# Shaping a nanobody against RteC

The target is RteC from Prevotellaceae, possibly a single domain of the protein: MNDESHEIRTENELKKNEMERILETMRSEIIAILALSPHAGYAWKGTTTDLLEVINAVVMSCELFDENGRRYTFGRLTHDICLRLNRHEPHNPRSYLTKARQRKNLHRPPLMRRYEAALHHSPRPLFNHIVKK

The starting nanobody is: EVQLVESGGRLVRTGGSLRLSCAASGLTSSDNVMSWFRQAPGKEREVVADIWWSDGRTWHADFVKGRFTISRDNAKNTVYLQMNSLKPEDTAVYYCARNDLRSPRPNLHWGQGTQVTVSS

Predicted starting complex, target first:
């Protein structure tokens, strides 16, 4: 293994570790939201699409489990999060993800990039969009 | 096995101060988020503050900003909650919770809680 090949592998390893840390932080916020009481007066002030993109990212990590030890599904996590954040559960939540993937808006980066940027200013970017009434 | 033991809860007067401790065994200086939650009898559970163990960044709920401060001592594997300007509405059982970012089963490990009572 030469020096250049080793350096490329190290940079890729750092990028992978950084993405894992971002997902772990996002998952920790979702876990904190799940620990809230469903009727405690919290409300999500962000967009429905952003919330669903976060939920999908955490589900796809395959690292979030319910109290029975089963992996959370997209539908169940959407239900439980919307309940705690006083948000009406979308009728077709997957359509929001499809539209987000097709978006070609240069002025609104994908959620994961916006979340990463927000981590430089706050350890809890999701909670910055949560208010308690 | 991770064990969390809270201490320091007691009766204090309005305007007083109190420091809670959460001693954690098995905790490392890496990928954990330590939190304080509280719940008063008949009230809803709410999150109070977090600290990221890896870099020491903190977050505080708006209703405690300026009054409560979460901190840590890496050498003692201990998380603190310094509570100042206490009000009767701060009366609750305070729970320490650990979120292991690498092994989220269970999603949160909970301590047994410590009672804080703020008198008029």
């Amino acid at each position: 293994m030469n020096d250049e090949s080793h350096e490329i592998r190290t940079e890729n390893e750092l990028k992978k570790n950084e993405m894992e840390r971002i997902l772990e932080t996002m998952r920790s916020e979702i876990i904190a939201i799940l620990a809230l009481s469903p009727h405690a007066g919290y409300a999500w002030k962000g967009t429905t699409t952003d919330l669903l993109e976060v939920i999908n990212a955490v589900v796809m990590s395959c690292e979030l489990f319910d109290e029975n030890g089963r992996r959370y599904t997209f539908g169940r996590l959407t239900h439980d999060i919307c309940l705690r954040l006083n948000r009406h559960e979308p009728h077709n939540p997957r359509s929001y993800l499809t539209k987000a993937r097709q978006r070609k808006n240069l002025h609104r980066p994908p959620l994961m990039r916006r979340y990463e940027a927000a981590l430089h200013h706050s350890p809890r970017p999701l909670f910055n969009h949560i208010v308690k009434k | 096995e991770v064990q969390l033991v809270e201490s320091g809860g007691r009766l204090v007067r309005t305007g007083g101060s109190l420091r809670l401790s959460c001693a954690a065994s098995g905790l490392t200086s890496s990928d954990n988020v330590m939190s304080w939650f509280r719940q008063a009898p008949g009230k809803e559970r709410e999150v109070v503050a977090d600290i990221w163990w890896s870099d020491g960044r903190t977050w505080h709920a708006d209703f405690v900003k300026g009054r409560f401060t979460i901190s840590r001592d890496n050498a003692k594997n201990t998380v603190y909650l310094q509570m100042n300007s206490l009000k009767p509405e701060d009366t609750a059982v305070y729970y320490c919770a650990r979120n292991d970012l690498r092994s989220p089963r269970p999603n949160l490990h909970w301590g047994q809680g410590t009672q804080v009572t703020v008198s008029s």

The site has three main parts. The nanobody's CDR3 loop lies against a target helix carrying E24, S28 and I31, and reaches the strand at target F65. CDR2 meets the target loop at P123 and R124, while the framework covers the area around target A35 and S37. Numbering is sequential along each chain and follows no antibody scheme.

All structures and outcomes here are computed, and none is measured in a lab. Each round makes substitutions in the best design so far, called the parent, and is compared with it.

## Across the three CDRs

Round 1: What happens with S35R, D55Y and L101R?

Prediction: The variant is predicted to bind much worse. In the parent, L101 rests against target E24 and S28, while S35 and D55 only graze target R124 and R21, respectively. New arginines near these positive residues may be repelled, but the variant has no reliable pose to confirm that.

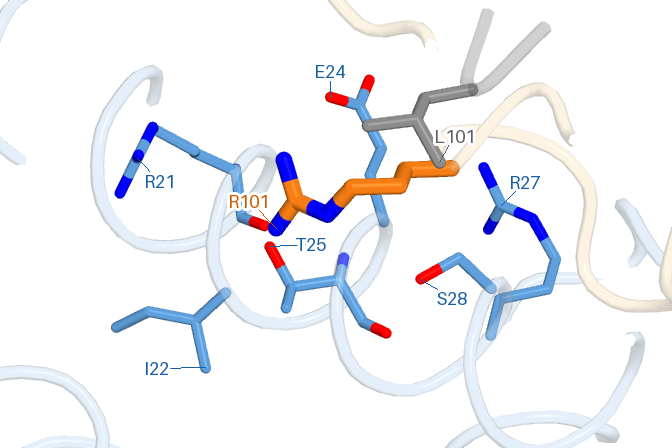
L101R is overlaid on the parent's pose, with the old side chain gray, the new one orange and target residues, including E24, R27 and S28, blue. In every panel, a dashed line is a polar contact in that particular model; a bond that most other predictions lack is treated as absent in the text.

Round 2: What does D55K do alone?

Prediction: It is predicted to diminish binding. The modelled placement is uncertain, but turning an acid beside target R21 into a positive lysine plausibly creates repulsion. The starting design remains the parent.

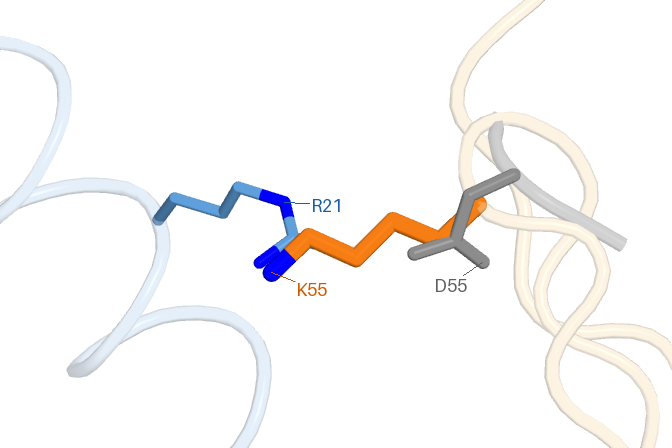
D55K is overlaid on the parent's pose beside target R21.

## CDR3 between helix and strand

Round 3: How do N99Q, P104K and L108W fare together?

Prediction: This design is predicted to bind better and becomes the parent. Binder Q99 keeps the packing against target S28 and I31. Where proline simply leaned on target F65, K104 adds a backbone-to-backbone hydrogen bond with it, packing against target R27 and a salt bridge to target E63. Binder W108 covers target A32 and A35, whereas leucine met I31.

Proline lacks a backbone NH, so replacing it can let a loop pair with a strand. Any of the three substitutions could contribute, however.

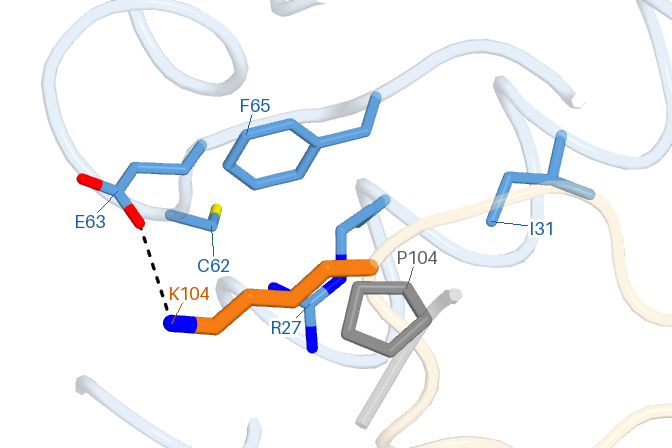
P104K is shown with target R27, E63 and F65.

Round 4: What follows from R57H, Q99T and L101H?

Prediction: The trio is predicted to diminish binding sharply. The parent's R57 lies against target P123, its Q99 meets target S28 and I31, and its L101 skims the helix. Shorter side chains at 57 and 99 may not reach as well, but without a dependable pose the cause stays open.

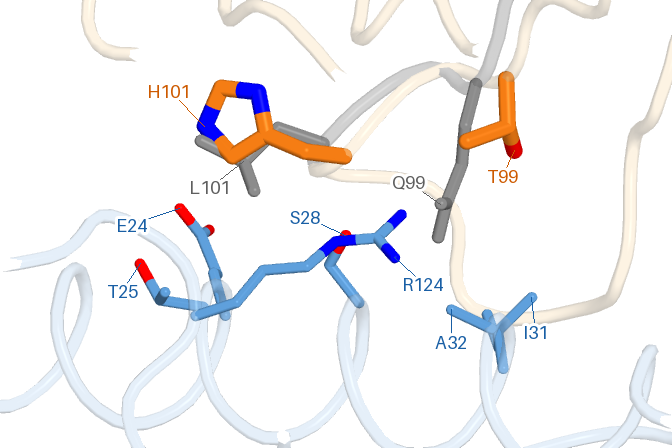
L101H and Q99T appear near target T25, S28 and I31.

Round 5: What about W59N with K104V?

Prediction: The pair is predicted to bind far worse, with no settled placement. Binder W59 spreads across target P123, R124 and F127, a surface that small, polar asparagine probably cannot cover. Valine, meanwhile, lacks the length and charge that take K104 to target E63. Either loss could matter.

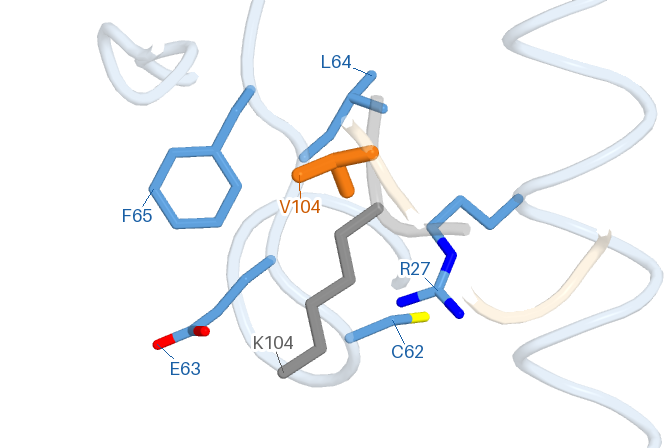
K104V is overlaid on the parent's pose near target R27, E63 and F65.

Round 6: How does K104N do by itself?

Prediction: This single substitution is predicted to diminish binding greatly, and the complex cannot be modelled with confidence. Asparagine still has a backbone NH to offer target F65, so lysine's side chain appears to matter too, through its reach along target R27, its charge, or both.

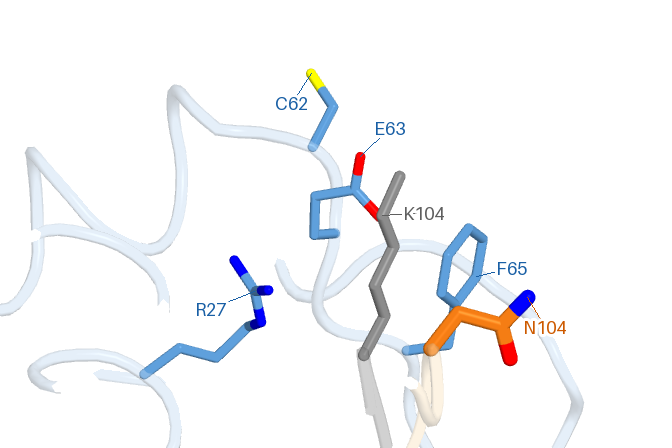
K104N is drawn with target R27, C62, E63 and F65.

Round 7: Where do W52V, Q99S and K104H lead?

Prediction: The result is predicted to bind much worse. It removes the binder's large ring from beside target P123, shortens the side chain facing target S28 and I31, and again replaces the lysine. No trustworthy pose emerges, and the three effects cannot be separated.

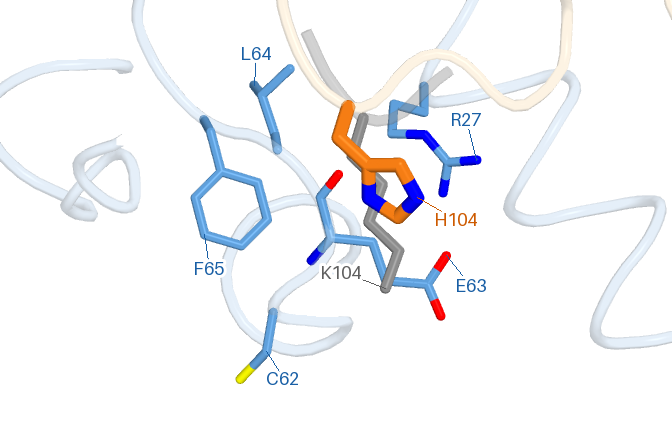
K104H appears beside target R27, E63 and F65.

Round 8: What comes of pairing L101H with P106V?

Prediction: Together they are predicted to boost binding, and both carry forward. Binder L101 only brushed the helix, but H101 packs against target T25 and S28 and hydrogen-bonds to both. Binder V106 retains proline's contacts with target I31 and D66 and adds a backbone hydrogen bond to F65. Nearby, binder Q99 gains a hydrogen bond to target S28.

Histidine's polar ring suits hydroxyl-bearing neighbours, and valine supplies the NH that proline lacks. L101H also featured in round 4, so the accompanying substitutions evidently matter.

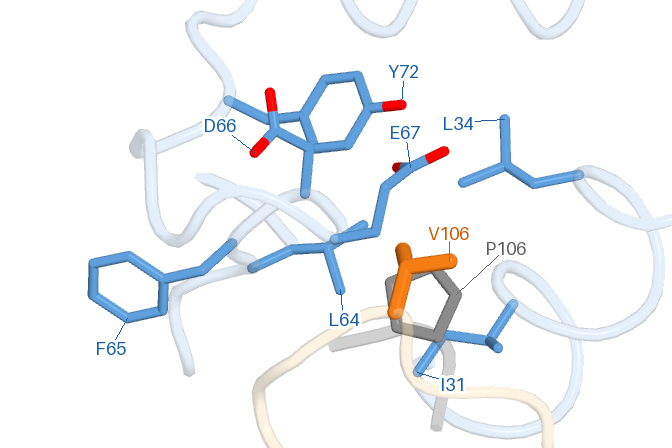
P106V is shown among target I31, F65, D66 and E67.

Round 9: What is the effect of R105I?

Prediction: The isoleucine variant is predicted to bind worse. Binder R105 lies against target F65 and hydrogen-bonds to the backbone of target E67. Isoleucine makes only glancing contact, probably because its side chain is shorter and cannot donate a hydrogen bond. Binder V106 also loses its packing against target D66.

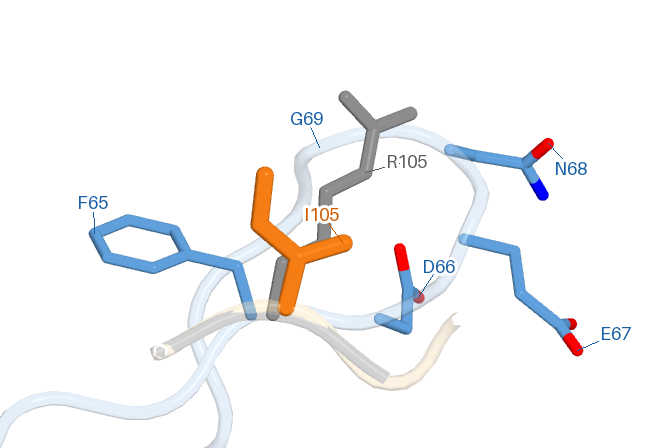
R105I is drawn along target F65 through G69.

Round 10: And Q99I?

Prediction: It is predicted to diminish binding substantially. Isoleucine keeps the contact with target I31 but loses glutamine's hydrogen bonds to the side chain and backbone of target S28. Hydrophobic packing alone seems insufficient here.

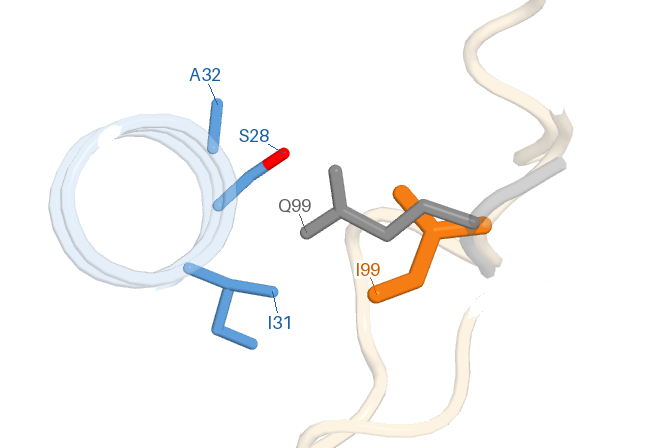
Q99I appears with target S28, I31 and A32.

## The CDR2 and CDR3 sides of the site

Round 11: How does the design respond to D50E and R57S?

Prediction: It is predicted to bind far worse. Yet binder E50 preserves the salt bridge to target R124, and S57 still meets target P123. The visible loss is elsewhere, as binder Q99 gives up its hydrogen bonds to target S28. A small shift in seating is possible, but the local contacts do not explain the drop.

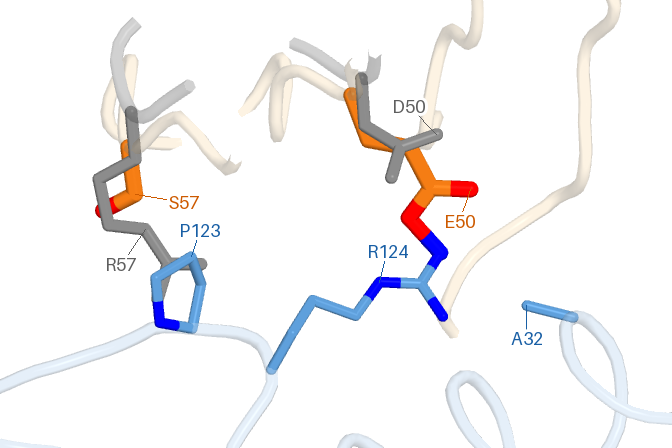
D50E and R57S are shown with target A32, P123 and R124.

Round 12: What do K104S and R105I do together?

Prediction: They are predicted to diminish binding severely, leaving the pose unresolved. Both original side chains lie against target F65, with K104 also reaching target R27 and R105 bonding to target E67. The drop exceeds that of R105I alone, suggesting that losing the lysine adds a cost.

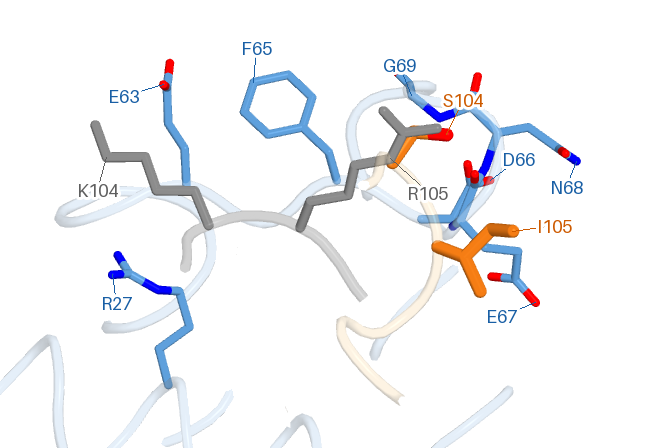
R105I and K104S are overlaid on the parent's pose near target R27, F65 and E67.

Round 13: What if Q99N and H101L restore two starting residues?

Prediction: This version is predicted to bind worse. Binder N99 still hydrogen-bonds to target S28, but loses the bond to its backbone and the packing against I31. Binder L101 rests on target E24 and gives up histidine's bonds to T25 and S28. The salt bridge from binder R102 to target E24 also disappears, consistent with a looser hold on the helix.

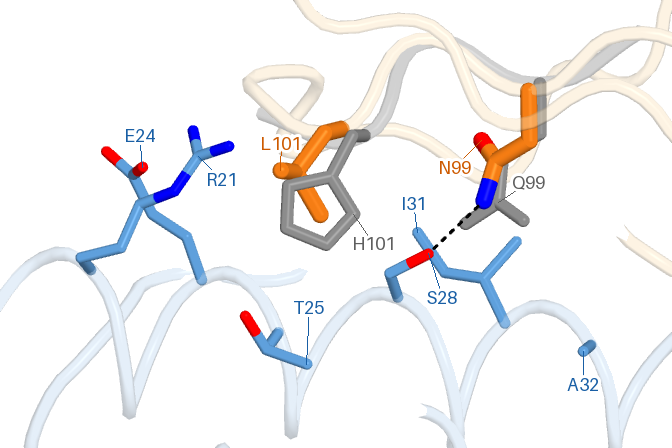
H101L and Q99N appear beside target E24, T25, S28 and I31.

Round 14: How does R57I fare?

Prediction: It is predicted to bind much worse. Isoleucine sits against target P123 as arginine does, and binder V106 even gains contact with target E67. These contacts leave the result unexplained.

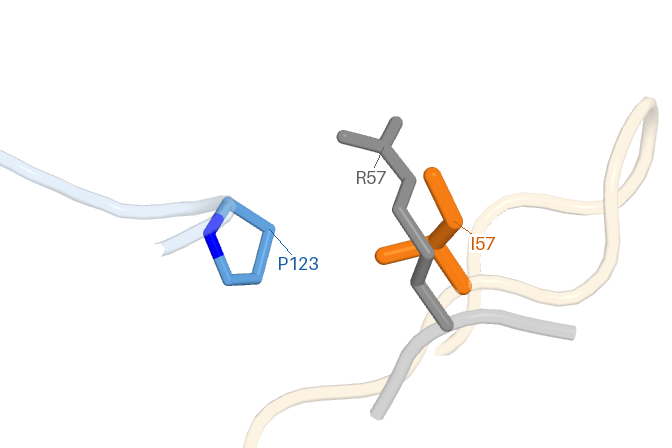
R57I is drawn next to target P123.

Round 15: What results from W52Y, K104S and R105T?

Prediction: The combination is predicted to diminish binding steeply and yields no credible pose. Binder W52 covers target P123 and R124, where tyrosine would offer a smaller ring. The other substitutions remove both long, positive side chains beside target F65. Given the earlier losses at 104 and 105, this says little about tyrosine itself.

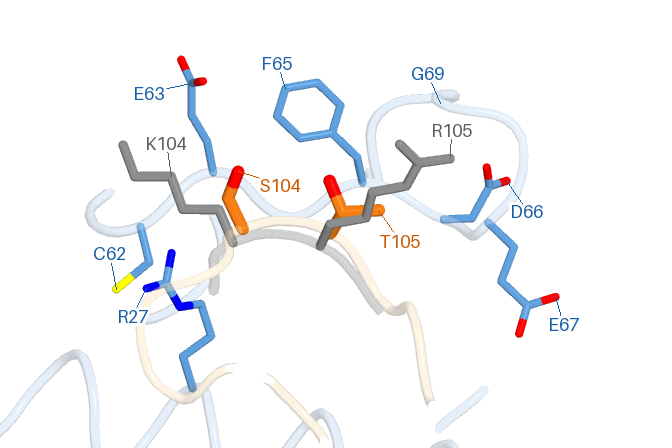
K104S and R105T are shown with target R27, E63, F65 and E67.

Round 16: What does D55S change?

Prediction: It is predicted to boost binding and is kept. Neither aspartate nor serine holds a steady contact with the target here. Binder V106 gains packing against target E67, but that also happens in rounds 10 and 14, so the contacts do not explain the improvement. Losing the acid is evidently tolerated in this parent, hinting that round 2's trouble came from lysine itself.

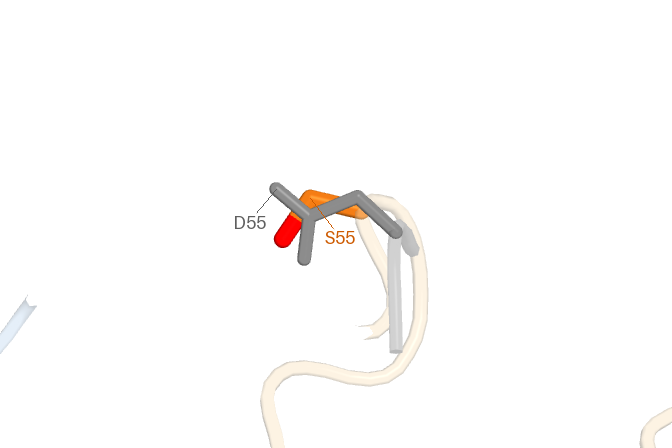
D55S is shown with no target residue close enough to draw.

## The whole interface

The best design comes from round 16 and carries D55S, N99Q, L101H, P104K, P106V and L108W. It is predicted to bind far better than the start, and its interface is modelled with confidence.

Its sequence is: EVQLVESGGRLVRTGGSLRLSCAASGLTSSDNVMSWFRQAPGKEREVVADIWWSSGRTWHADFVKGRFTISRDNAKNTVYLQMNSLKPEDTAVYYCARQDHRSKRVNWHWGQGTQVTVSS

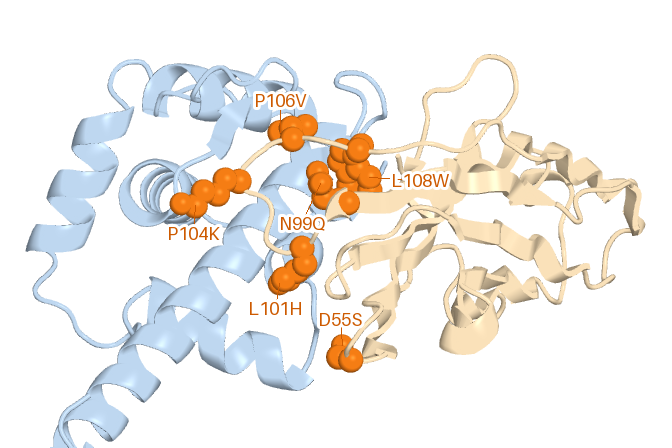
The final complex shows the target in pale blue and the binder in pale orange, with side chains that differ from the start as orange spheres.

## What RteC wants from a binder

Along the helix, the predictions favor polar side chains that also pack well. Binder H101 bonds to target T25 and S28, and Q99 rests against target I31, although its bonds to S28 are absent from the final model. Binder R102 pairs with target E24. Binder W108 covers target I31, A32 and A35, but is never tested alone.

At target F65, they favor backbone pairing from binder positions 104 and 106, with lysine and valine replacing the prolines. Long, positive side chains are preferred at 104 and 105. The salt bridge from K104 to target E63 does not persist, so reach may matter as much as charge.

Around target P123, R124 and F127, the favored design keeps aromatic W52 and W59, acidic D50, and R57, which ends up hydrogen-bonded to the backbone of target L119. The framework contacts, including binder E44 with target S37 and binder E46 with target K132, remain untested.

The predictions argue against shortening binder K104, putting isoleucine at 57, 99 or 105, and placing lysine at 55, where small, neutral serine is favored.